Client: The target is the GCK domain-containing protein from Lithospermum erythrorhizon: MKTTVNFSVWNKLKLIAEDERERKIETKVAVFKFMRDGKCSEEFNEVHKCVTQFQHNDELRKSKCSDAYLALTKCCLTHKDYYWPILLKDKRASDDFFEQLVIKHKKEREQFLQDLKRN

The starting nanobody, numbered sequentially like the target, is: QVQLVESGGGLVQAGGSLKVSCAASGRTVRDYILAWFRQAPGKEREFVSGINGNGRALYADSVKGRFTISRDNTKNTVSLQMDSLKPEDTAVYYCAAIRLYFTSDFELVFEKYWGQGTQVTVSS

Structure prediction before any mutation:
Amino acid sequence: MKTTVNFSVWNKLKLIAEDERERKIETKVAVFKFMRDGKCSEEFNEVHKCVTQFQHNDELRKSKCSDAYLALTKCCLTHKDYYWPILLKDKRASDDFFEQLVIKHKKEREQFLQDLKRN
Amino acid sequence: QVQLVESGGGLVQAGGSLKVSCAASGRTVRDYILAWFRQAPGKEREFVSGINGNGRALYADSVKGRFTISRDNTKNTVSLQMDSLKPEDTAVYYCAAIRLYFTSDFELVFEKYWGQGTQVTVSS
Repeated sequence: MKTTVNFSVWNKLKLIAEDERERKIETKVAVFKFMRDGKCSEEFNEVHKCVTQFQHNDELRKSKCSDAYLALTKCCLTHKDYYWPILLKDKRASDDFFEQLVIKHKKEREQFLQDLKRN
Repeated sequence: QVQLVESGGGLVQAGGSLKVSCAASGRTVRDYILAWFRQAPGKEREFVSGINGNGRALYADSVKGRFTISRDNTKNTVSLQMDSLKPEDTAVYYCAAIRLYFTSDFELVFEKYWGQGTQVTVSS
């Protein structure tokens, strides 16, 4: 018998934590793609550029990127028919939308590969 | 929690001017975009103007050149000076405090607080 209870529990906890981290990353990528696919893509790209430039200083990033955030905010509120999922006051509801979007994209990819197999 | 109270609405003739103001309480709103939206009967609430903590202002095309937004971070207030008013400007005007931004980990944060609104009526 080579099982140790503490070692097995440790490995399960590590796998669970890694899976949750990967799901969070996938959700963030889905949000990023969603923002770039909409009419406010240019405003989003300007925010992304600014945030990246000042990523090591939270207070400087807030002040230096404020104009870009203003433009993005105006654009998203003007196009609520598309951007409503990021404008939800309940953050859990917004997260749920993008988690379902990830699931949908995975199903679409699987269906596309099955269609290629037929041909 | 942020509470917003508008004031200064009223009845004015076309071509006239009016100033609406909004006072924020509950917490400082220095890091928020302070904005005005309006809603005419039977229409959706629309963005009118916004101003960030740096004093940068944006305007909807329909009001650009006629409306001026300003803020006083010391008094936690935002004002909208409305000149050359048209009957089409008739609406309930809402003050808003908004933060939409990405964290360094690219998590999207959205916060929005509304006032109760103030009626602006422009007679022809």

Consultant: All the structures and outcomes here are computed predictions, not measurements.

Client: Binder Phe102 rests against target Phe44 and Val47, and binder Glu107 forms a salt bridge with target Lys91. How does Phe102Leu + Glu107Arg affect recognition?

Consultant: Predicted recognition improves greatly, and this becomes the parent sequence. Leu102 nestles among target Phe32, Val47, His48 and Val51, retaining a backbone hydrogen bond to Tyr69, while binder Phe106 gains target Phe32 and Gln55. Arg107 puts like charges together, so leucine's fit may be the benefit, though neither replacement is tested alone.

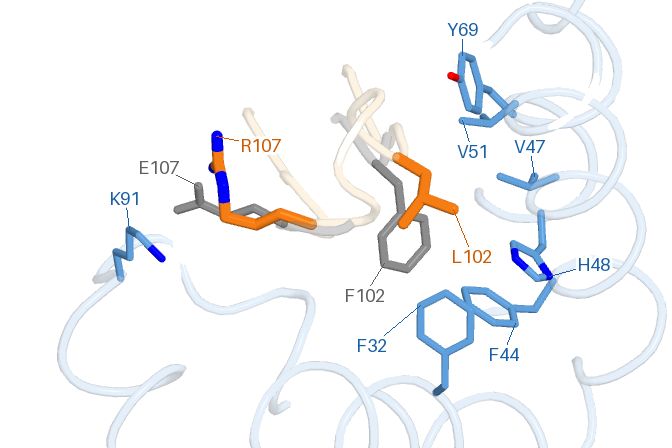
Phe102Leu + Glu107Arg near target Phe32, Val47 and Lys91, with old side chains gray, new ones orange and target residues blue. The close-ups each come from a single predicted structure, whose polar contacts are dashed; the description keeps to bonds found in a majority of the models.

Client: Binder Gly53 grazes target Ser66, and binder Phe110 lies against target Leu87. Is Gly53Arg + Phe110Lys a stronger binder than the parent sequence?

Consultant: No, it is predicted to be far weaker. No reliable pose emerges, so contacts cannot explain it. Arginine may crowd the loop, or lysine may suit the nonpolar leucine poorly.

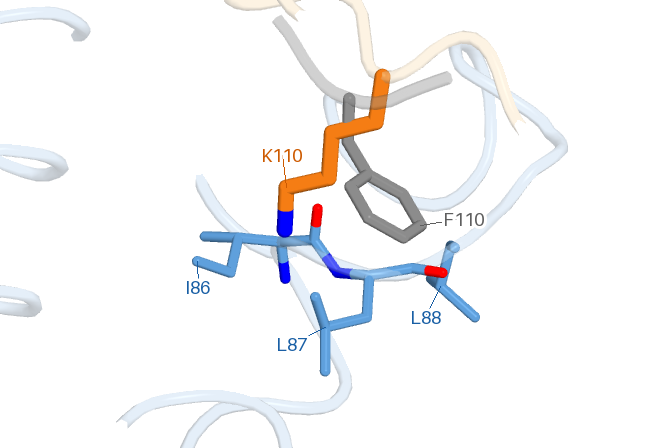
Phe110Lys laid onto the parent pose, near target Ile86, Leu87 and Leu88.

Client: Binder Asn54 hydrogen-bonds to target Ser63's backbone, and binder Thr103 brushes target Val51. Would Asn54His + Thr103Trp hurt the grip?

Consultant: Yes, modelled binding weakens sharply. Trp103 reaches target Asp58 and Lys62, but His54 loses the hydrogen bond, and binder Asn52 loses its bond to target Ser66's backbone. The added bulk apparently cannot compensate for those polar links.

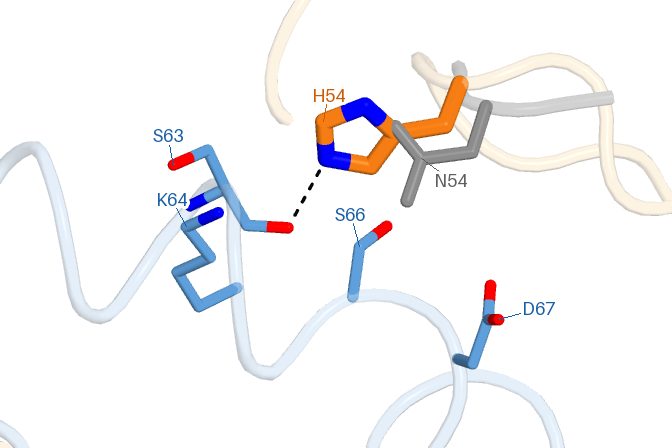
Asn54His beside target Ser63, Ser66 and Asp67.

Client: Binder Leu58 touches target Leu70, Ala71 and Lys74, and binder Tyr101 meets target Tyr69. What does Leu58Lys + Tyr101Val do to recognition?

Consultant: It suffers badly in the prediction. The pose shifts, and neither new residue holds a steady contact. Lysine may be repelled by target Lys74, and valine may be too short to reach Tyr69.

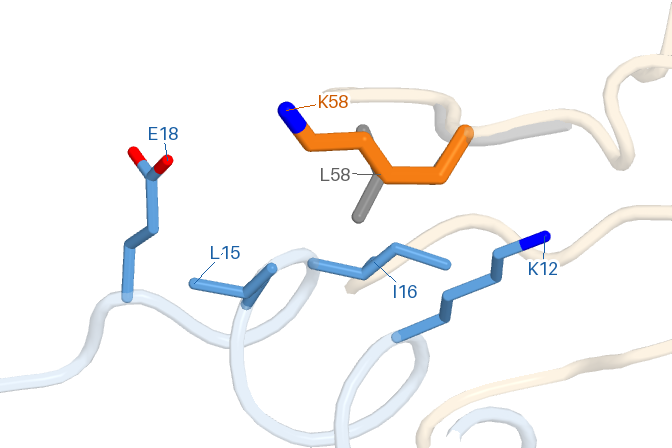
Leu58Lys, with the old binder laid onto the new pose, near target Lys12, Leu15, Ile16 and Glu18.

Client: Binder Ser104 bonds through its backbone to target Gln55, and binder Phe106 contacts target Phe32, His48, Val51 and Gln55. Does Ser104Asn + Phe106Gln bind more strongly?

Consultant: No, expected binding is much weaker. Asn104 bonds to target Gln55's backbone, while Gln106 touches target Phe32 and hydrogen-bonds to His48. These bonds seem a poor exchange for an aromatic ring's broad surface.

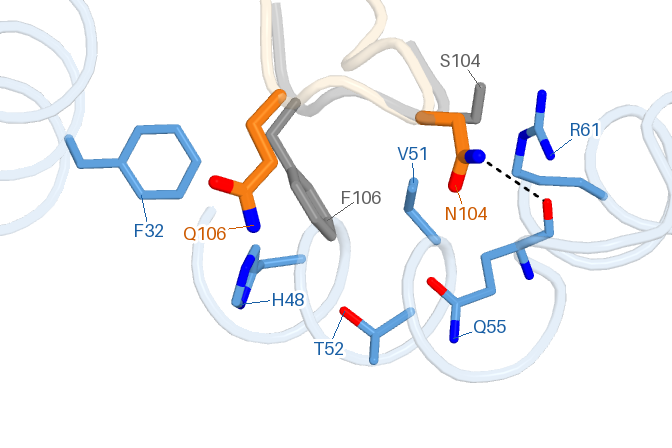
Ser104Asn + Phe106Gln near target Phe32, His48 and Gln55.

Client: Binder Arg56 lies along target Leu70 and forms a salt bridge with Asp67. Would Arg56Lys + Phe106Ile, which also replaces the ring beside target Phe32, loosen the grip?

Consultant: Yes, predicted binding weakens. Lys56 keeps both neighbours but loses the salt bridge, and Ile106 contacts target Lys28 in place of the ring's partners. Preserving charge and hydrophobicity is probably insufficient when the shapes change.

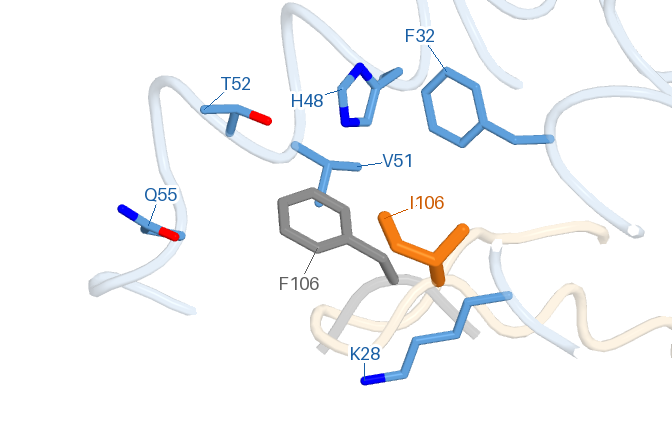
Phe106Ile among target Lys28, Phe32 and His48.

Client: How does recognition respond to Arg56Gly + Phe106Gly, which removes those same side chains from target Asp67 and Phe32?

Consultant: Computed recognition suffers greatly. Both glycines only skim the target. Binder Arg107 gains a salt bridge to target Asp95, but the missing packing likely outweighs it, and glycine may also loosen the loops.

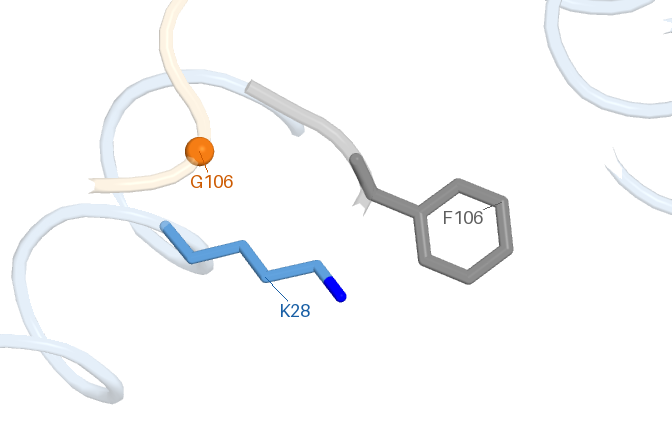
Phe106Gly near target Lys28, with the old binder laid onto the new pose.

Client: Binder Phe106 and Phe110 cover target Phe32 and Leu87, respectively. Is Phe106Glu + Phe110Trp stronger than the parent sequence?

Consultant: No, it is modelled as far weaker. Glu106 forms a salt bridge with target Lys28 and a hydrogen bond with His48, while Trp110 spreads over target Thr73, Ile86 and Leu87. These contacts do not explain the decline, though partly burying a charge could be costly.

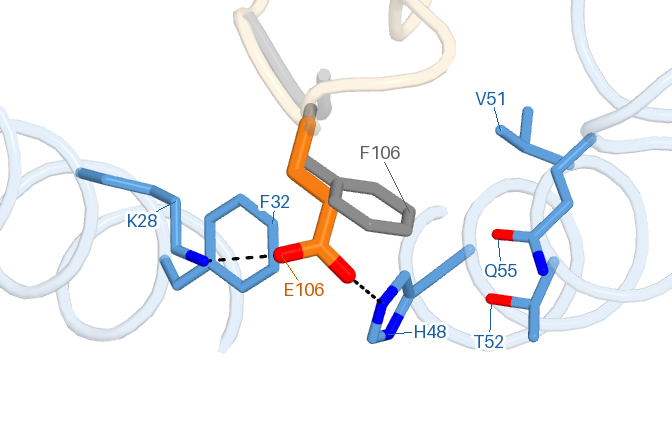
Phe106Glu beside target Lys28, Phe32 and His48.

Client: Binder Leu100 touches target Leu72 and Thr73, and binder Leu102 occupies the patch around target Val47. Would Leu100Arg + Leu102Tyr hurt binding?

Consultant: Yes, severely, according to the prediction. With no dependable pose, I can only suggest that a charge and a larger polar ring fit these mostly nonpolar sites badly.

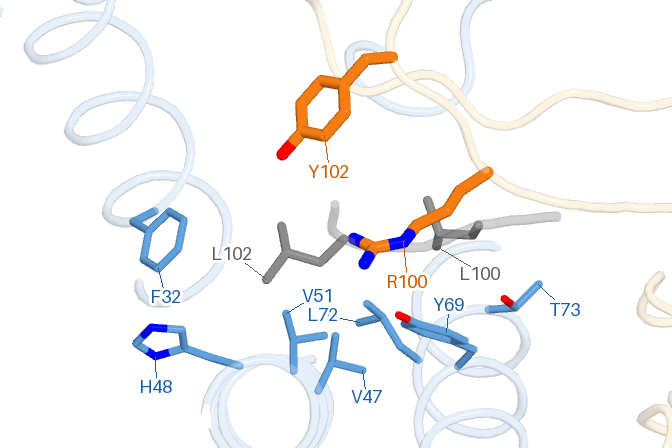
Leu100Arg + Leu102Tyr laid onto the parent pose, near target Val47, His48 and Leu72.

Client: Binder Asn52 hydrogen-bonds to target Ser66 and Asp67, and binder Leu58 sits by target Leu70, Ala71 and Lys74. What is the effect of Asn52Ile + Leu58Tyr?

Consultant: Predicted recognition falls steeply. Tyr58 still meets target Leu70 and Lys74, but Ile52's side chain cannot hydrogen-bond, and binder Asn54 also lets go of target Ser63. Disruption of this polar network is a plausible cause.

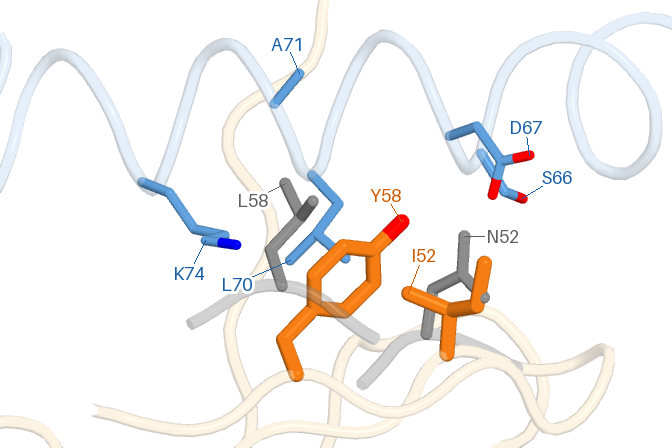
Asn52Ile + Leu58Tyr along target Ser66, Asp67, Leu70 and Lys74.

Client: Binder Ile98 only just reaches target Thr73 and Leu77, while binder Leu102 sits against target Phe32 and Val47. Is Ile98Tyr + Leu102Lys a stronger binder?

Consultant: No, it is expected to be much weaker, and its placement is uncertain. Lysine in a hydrophobic patch is one suspect, and crowding by tyrosine is another.

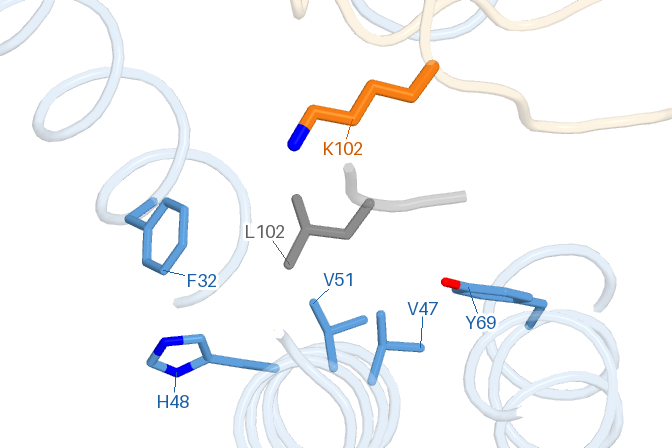
Leu102Lys laid onto the parent pose, among target Phe32, Val47 and Val51.

Client: Would Leu58Val + Tyr101Arg weaken the grip where the binder's leucine meets target Leu70, Ala71 and Lys74 and its tyrosine meets target Tyr69?

Consultant: No, predicted binding improves, making this the parent sequence. Val58 retains target Leu70 and Lys74, Arg101 lies against target Tyr69, and binder Asn54 gains a hydrogen bond to target Asp67. Unlike Leu58Lys + Tyr101Val, this pair keeps 58 nonpolar and 101 long, which may explain the difference.

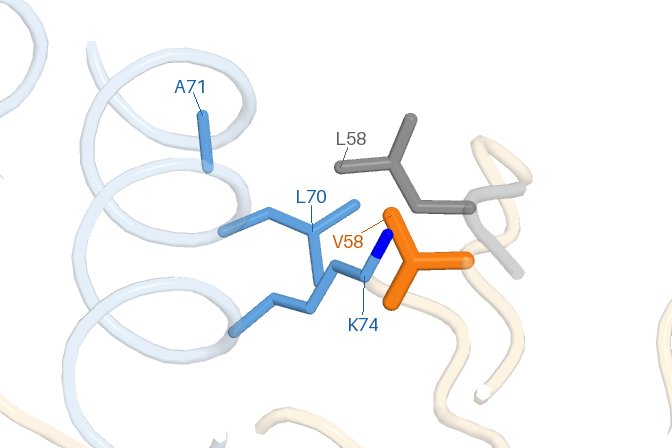
Leu58Val beside target Leu70, Ala71 and Lys74.

Client: Binder Leu100 now touches target Leu72, and binder Phe106 touches target Lys24, Lys28 and Phe32. How does Leu100Tyr + Phe106Asn affect recognition?

Consultant: Modelled recognition suffers heavily, leaving no trustworthy pose to inspect. Tyrosine may be too bulky at 100, or asparagine too small and polar at 106.

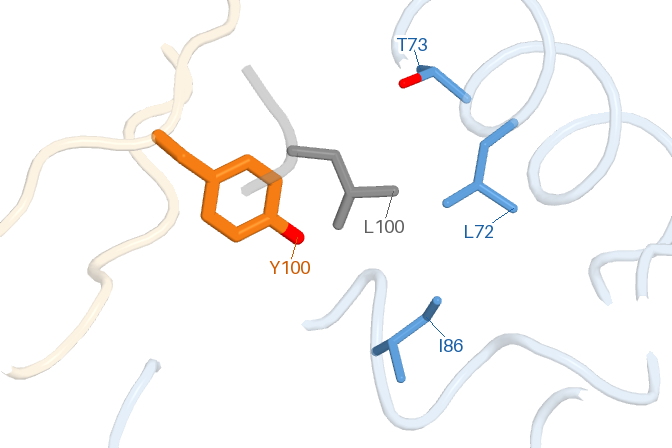
Leu100Tyr laid onto the parent pose, near target Leu72, Thr73 and Ile86.

Client: Binder Arg56 rests on target Asp67 and Leu70, with binder Leu100 on target Leu72. Does Arg56Val + Leu100Asn bind more tightly?

Consultant: No, computed binding is far weaker, again without a convincing pose. Perhaps valine lacks arginine's reach, while asparagine gives up a hydrophobic contact.

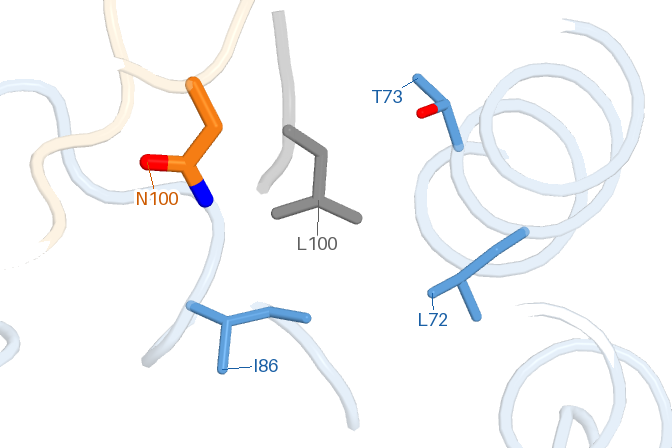
Leu100Asn laid onto the parent pose, near target Leu72, Thr73 and Ile86.

Client: Binder Phe106 meets target Lys24, Lys28 and Phe32, and binder Lys112 hydrogen-bonds to target Leu87's backbone. Would Phe106Tyr + Lys112Glu hurt the grip?

Consultant: No, it is predicted to improve it, and this becomes the parent sequence. Tyr106 lies against target Thr27, Lys28 and Phe32, and Glu112 against target Lys89. Binder Asp105 gains a salt bridge to target Lys24, and binder Arg107 reaches target Phe98. Keeping the ring while adding an acid near a lysine plausibly helps, but the contributions cannot be separated.

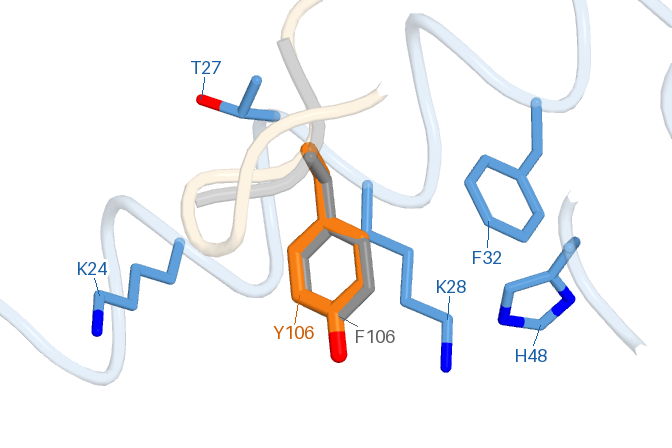
Phe106Tyr among target Lys24, Thr27, Lys28 and Phe32.

Client: With binder Arg56 on target Asp67 and Leu70, and binder Tyr106 on target Thr27, Lys28 and Phe32, what does Arg56Gly + Tyr106Gly do to recognition?

Consultant: Expected recognition drops sharply, and no pose is credible. As with the earlier glycine pair, losing two large contact surfaces is the likely reason.

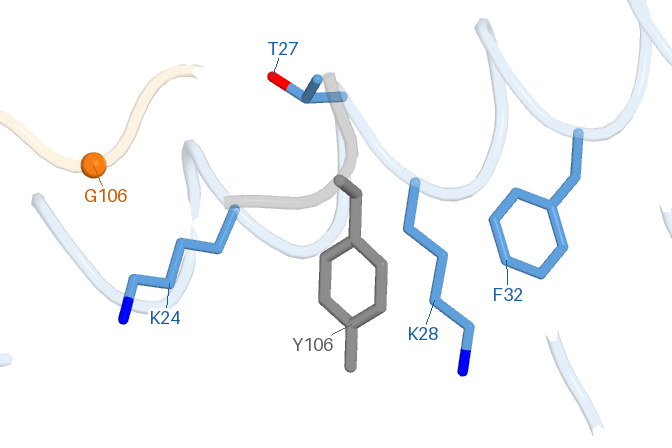
Tyr106Gly laid onto the parent pose, near target Thr27, Lys28 and Phe32.

Client: Binder Leu102 now contacts target Phe44 and His48, and binder Tyr106 has the same partners as before. Is Leu102Phe + Tyr106Phe stronger than the parent sequence?

Consultant: No, it is predicted to be weaker. Phe102 additionally touches target Phe32, Val47 and Val51, while Phe106 keeps target Lys28 and Phe32. However, binder Arg101, Asp105 and Arg107 lose their respective contacts with target Tyr69, Lys24 and Phe98. Broader local packing may come at the expense of the rest of the loop.

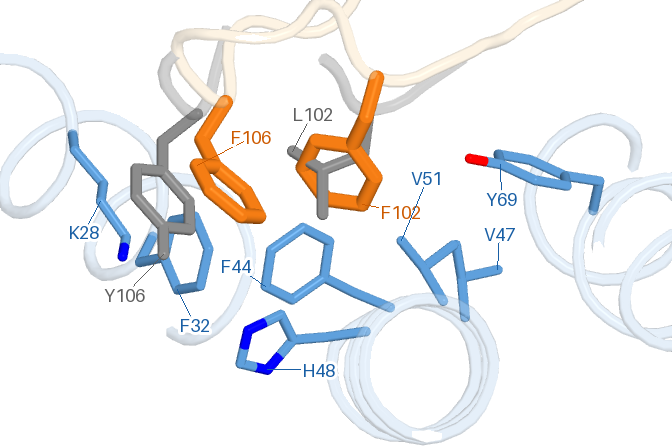
Leu102Phe + Tyr106Phe near target Lys28, Phe32, Phe44 and His48.

Client: Which design comes out best overall?

Consultant: The one carrying Leu58Val + Tyr101Arg + Phe102Leu + Phe106Tyr + Glu107Arg + Lys112Glu, predicted to bind far better than the start: QVQLVESGGGLVQAGGSLKVSCAASGRTVRDYILAWFRQAPGKEREFVSGINGNGRAVYADSVKGRFTISRDNTKNTVSLQMDSLKPEDTAVYYCAAIRLRLTSDYRLVFEEYWGQGTQVTVSS

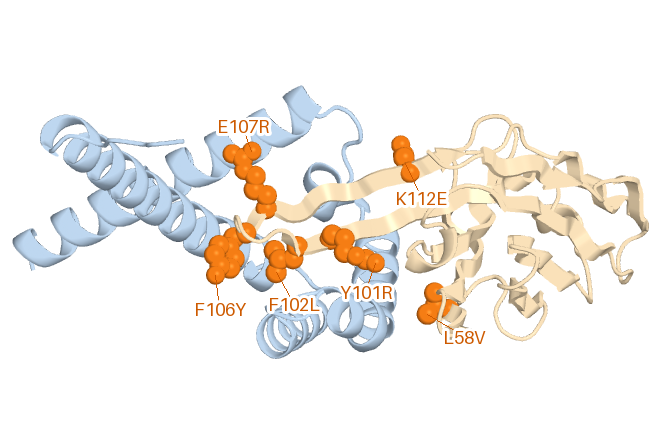
The final complex, with the target pale blue, the binder pale orange and side chains that differ from the start as orange spheres.

Client: What does this target want from a binder?

Consultant: The predictions favor hydrophobic side chains of suitable size in the binder's CDR3 loop: Leu100 against target Leu72 and Ile86, Leu102 against target Phe44 and His48, an aromatic ring at 106 against target Lys28 and Phe32, and Phe110 against target Leu87. Around these, they favor a long side chain at 101 to reach target Tyr69, and complementary charges, with binder Asp105, Arg107 and Glu112 beside target Lys24, Asp95 and Lys89, respectively.

In CDR2, they favor binder Asn52 and Asn54 for hydrogen bonds around target Ser63, Ser66 and Asp67, with binder Arg56 and a compact nonpolar residue at 58 covering target Leu70.

They disfavor variants that put charged or polar residues at binder positions 100 or 102, remove the ring at 106, or replace those asparagines or Arg56, even when new contacts appear. Because every variant changes two residues, each single-position preference remains an inference.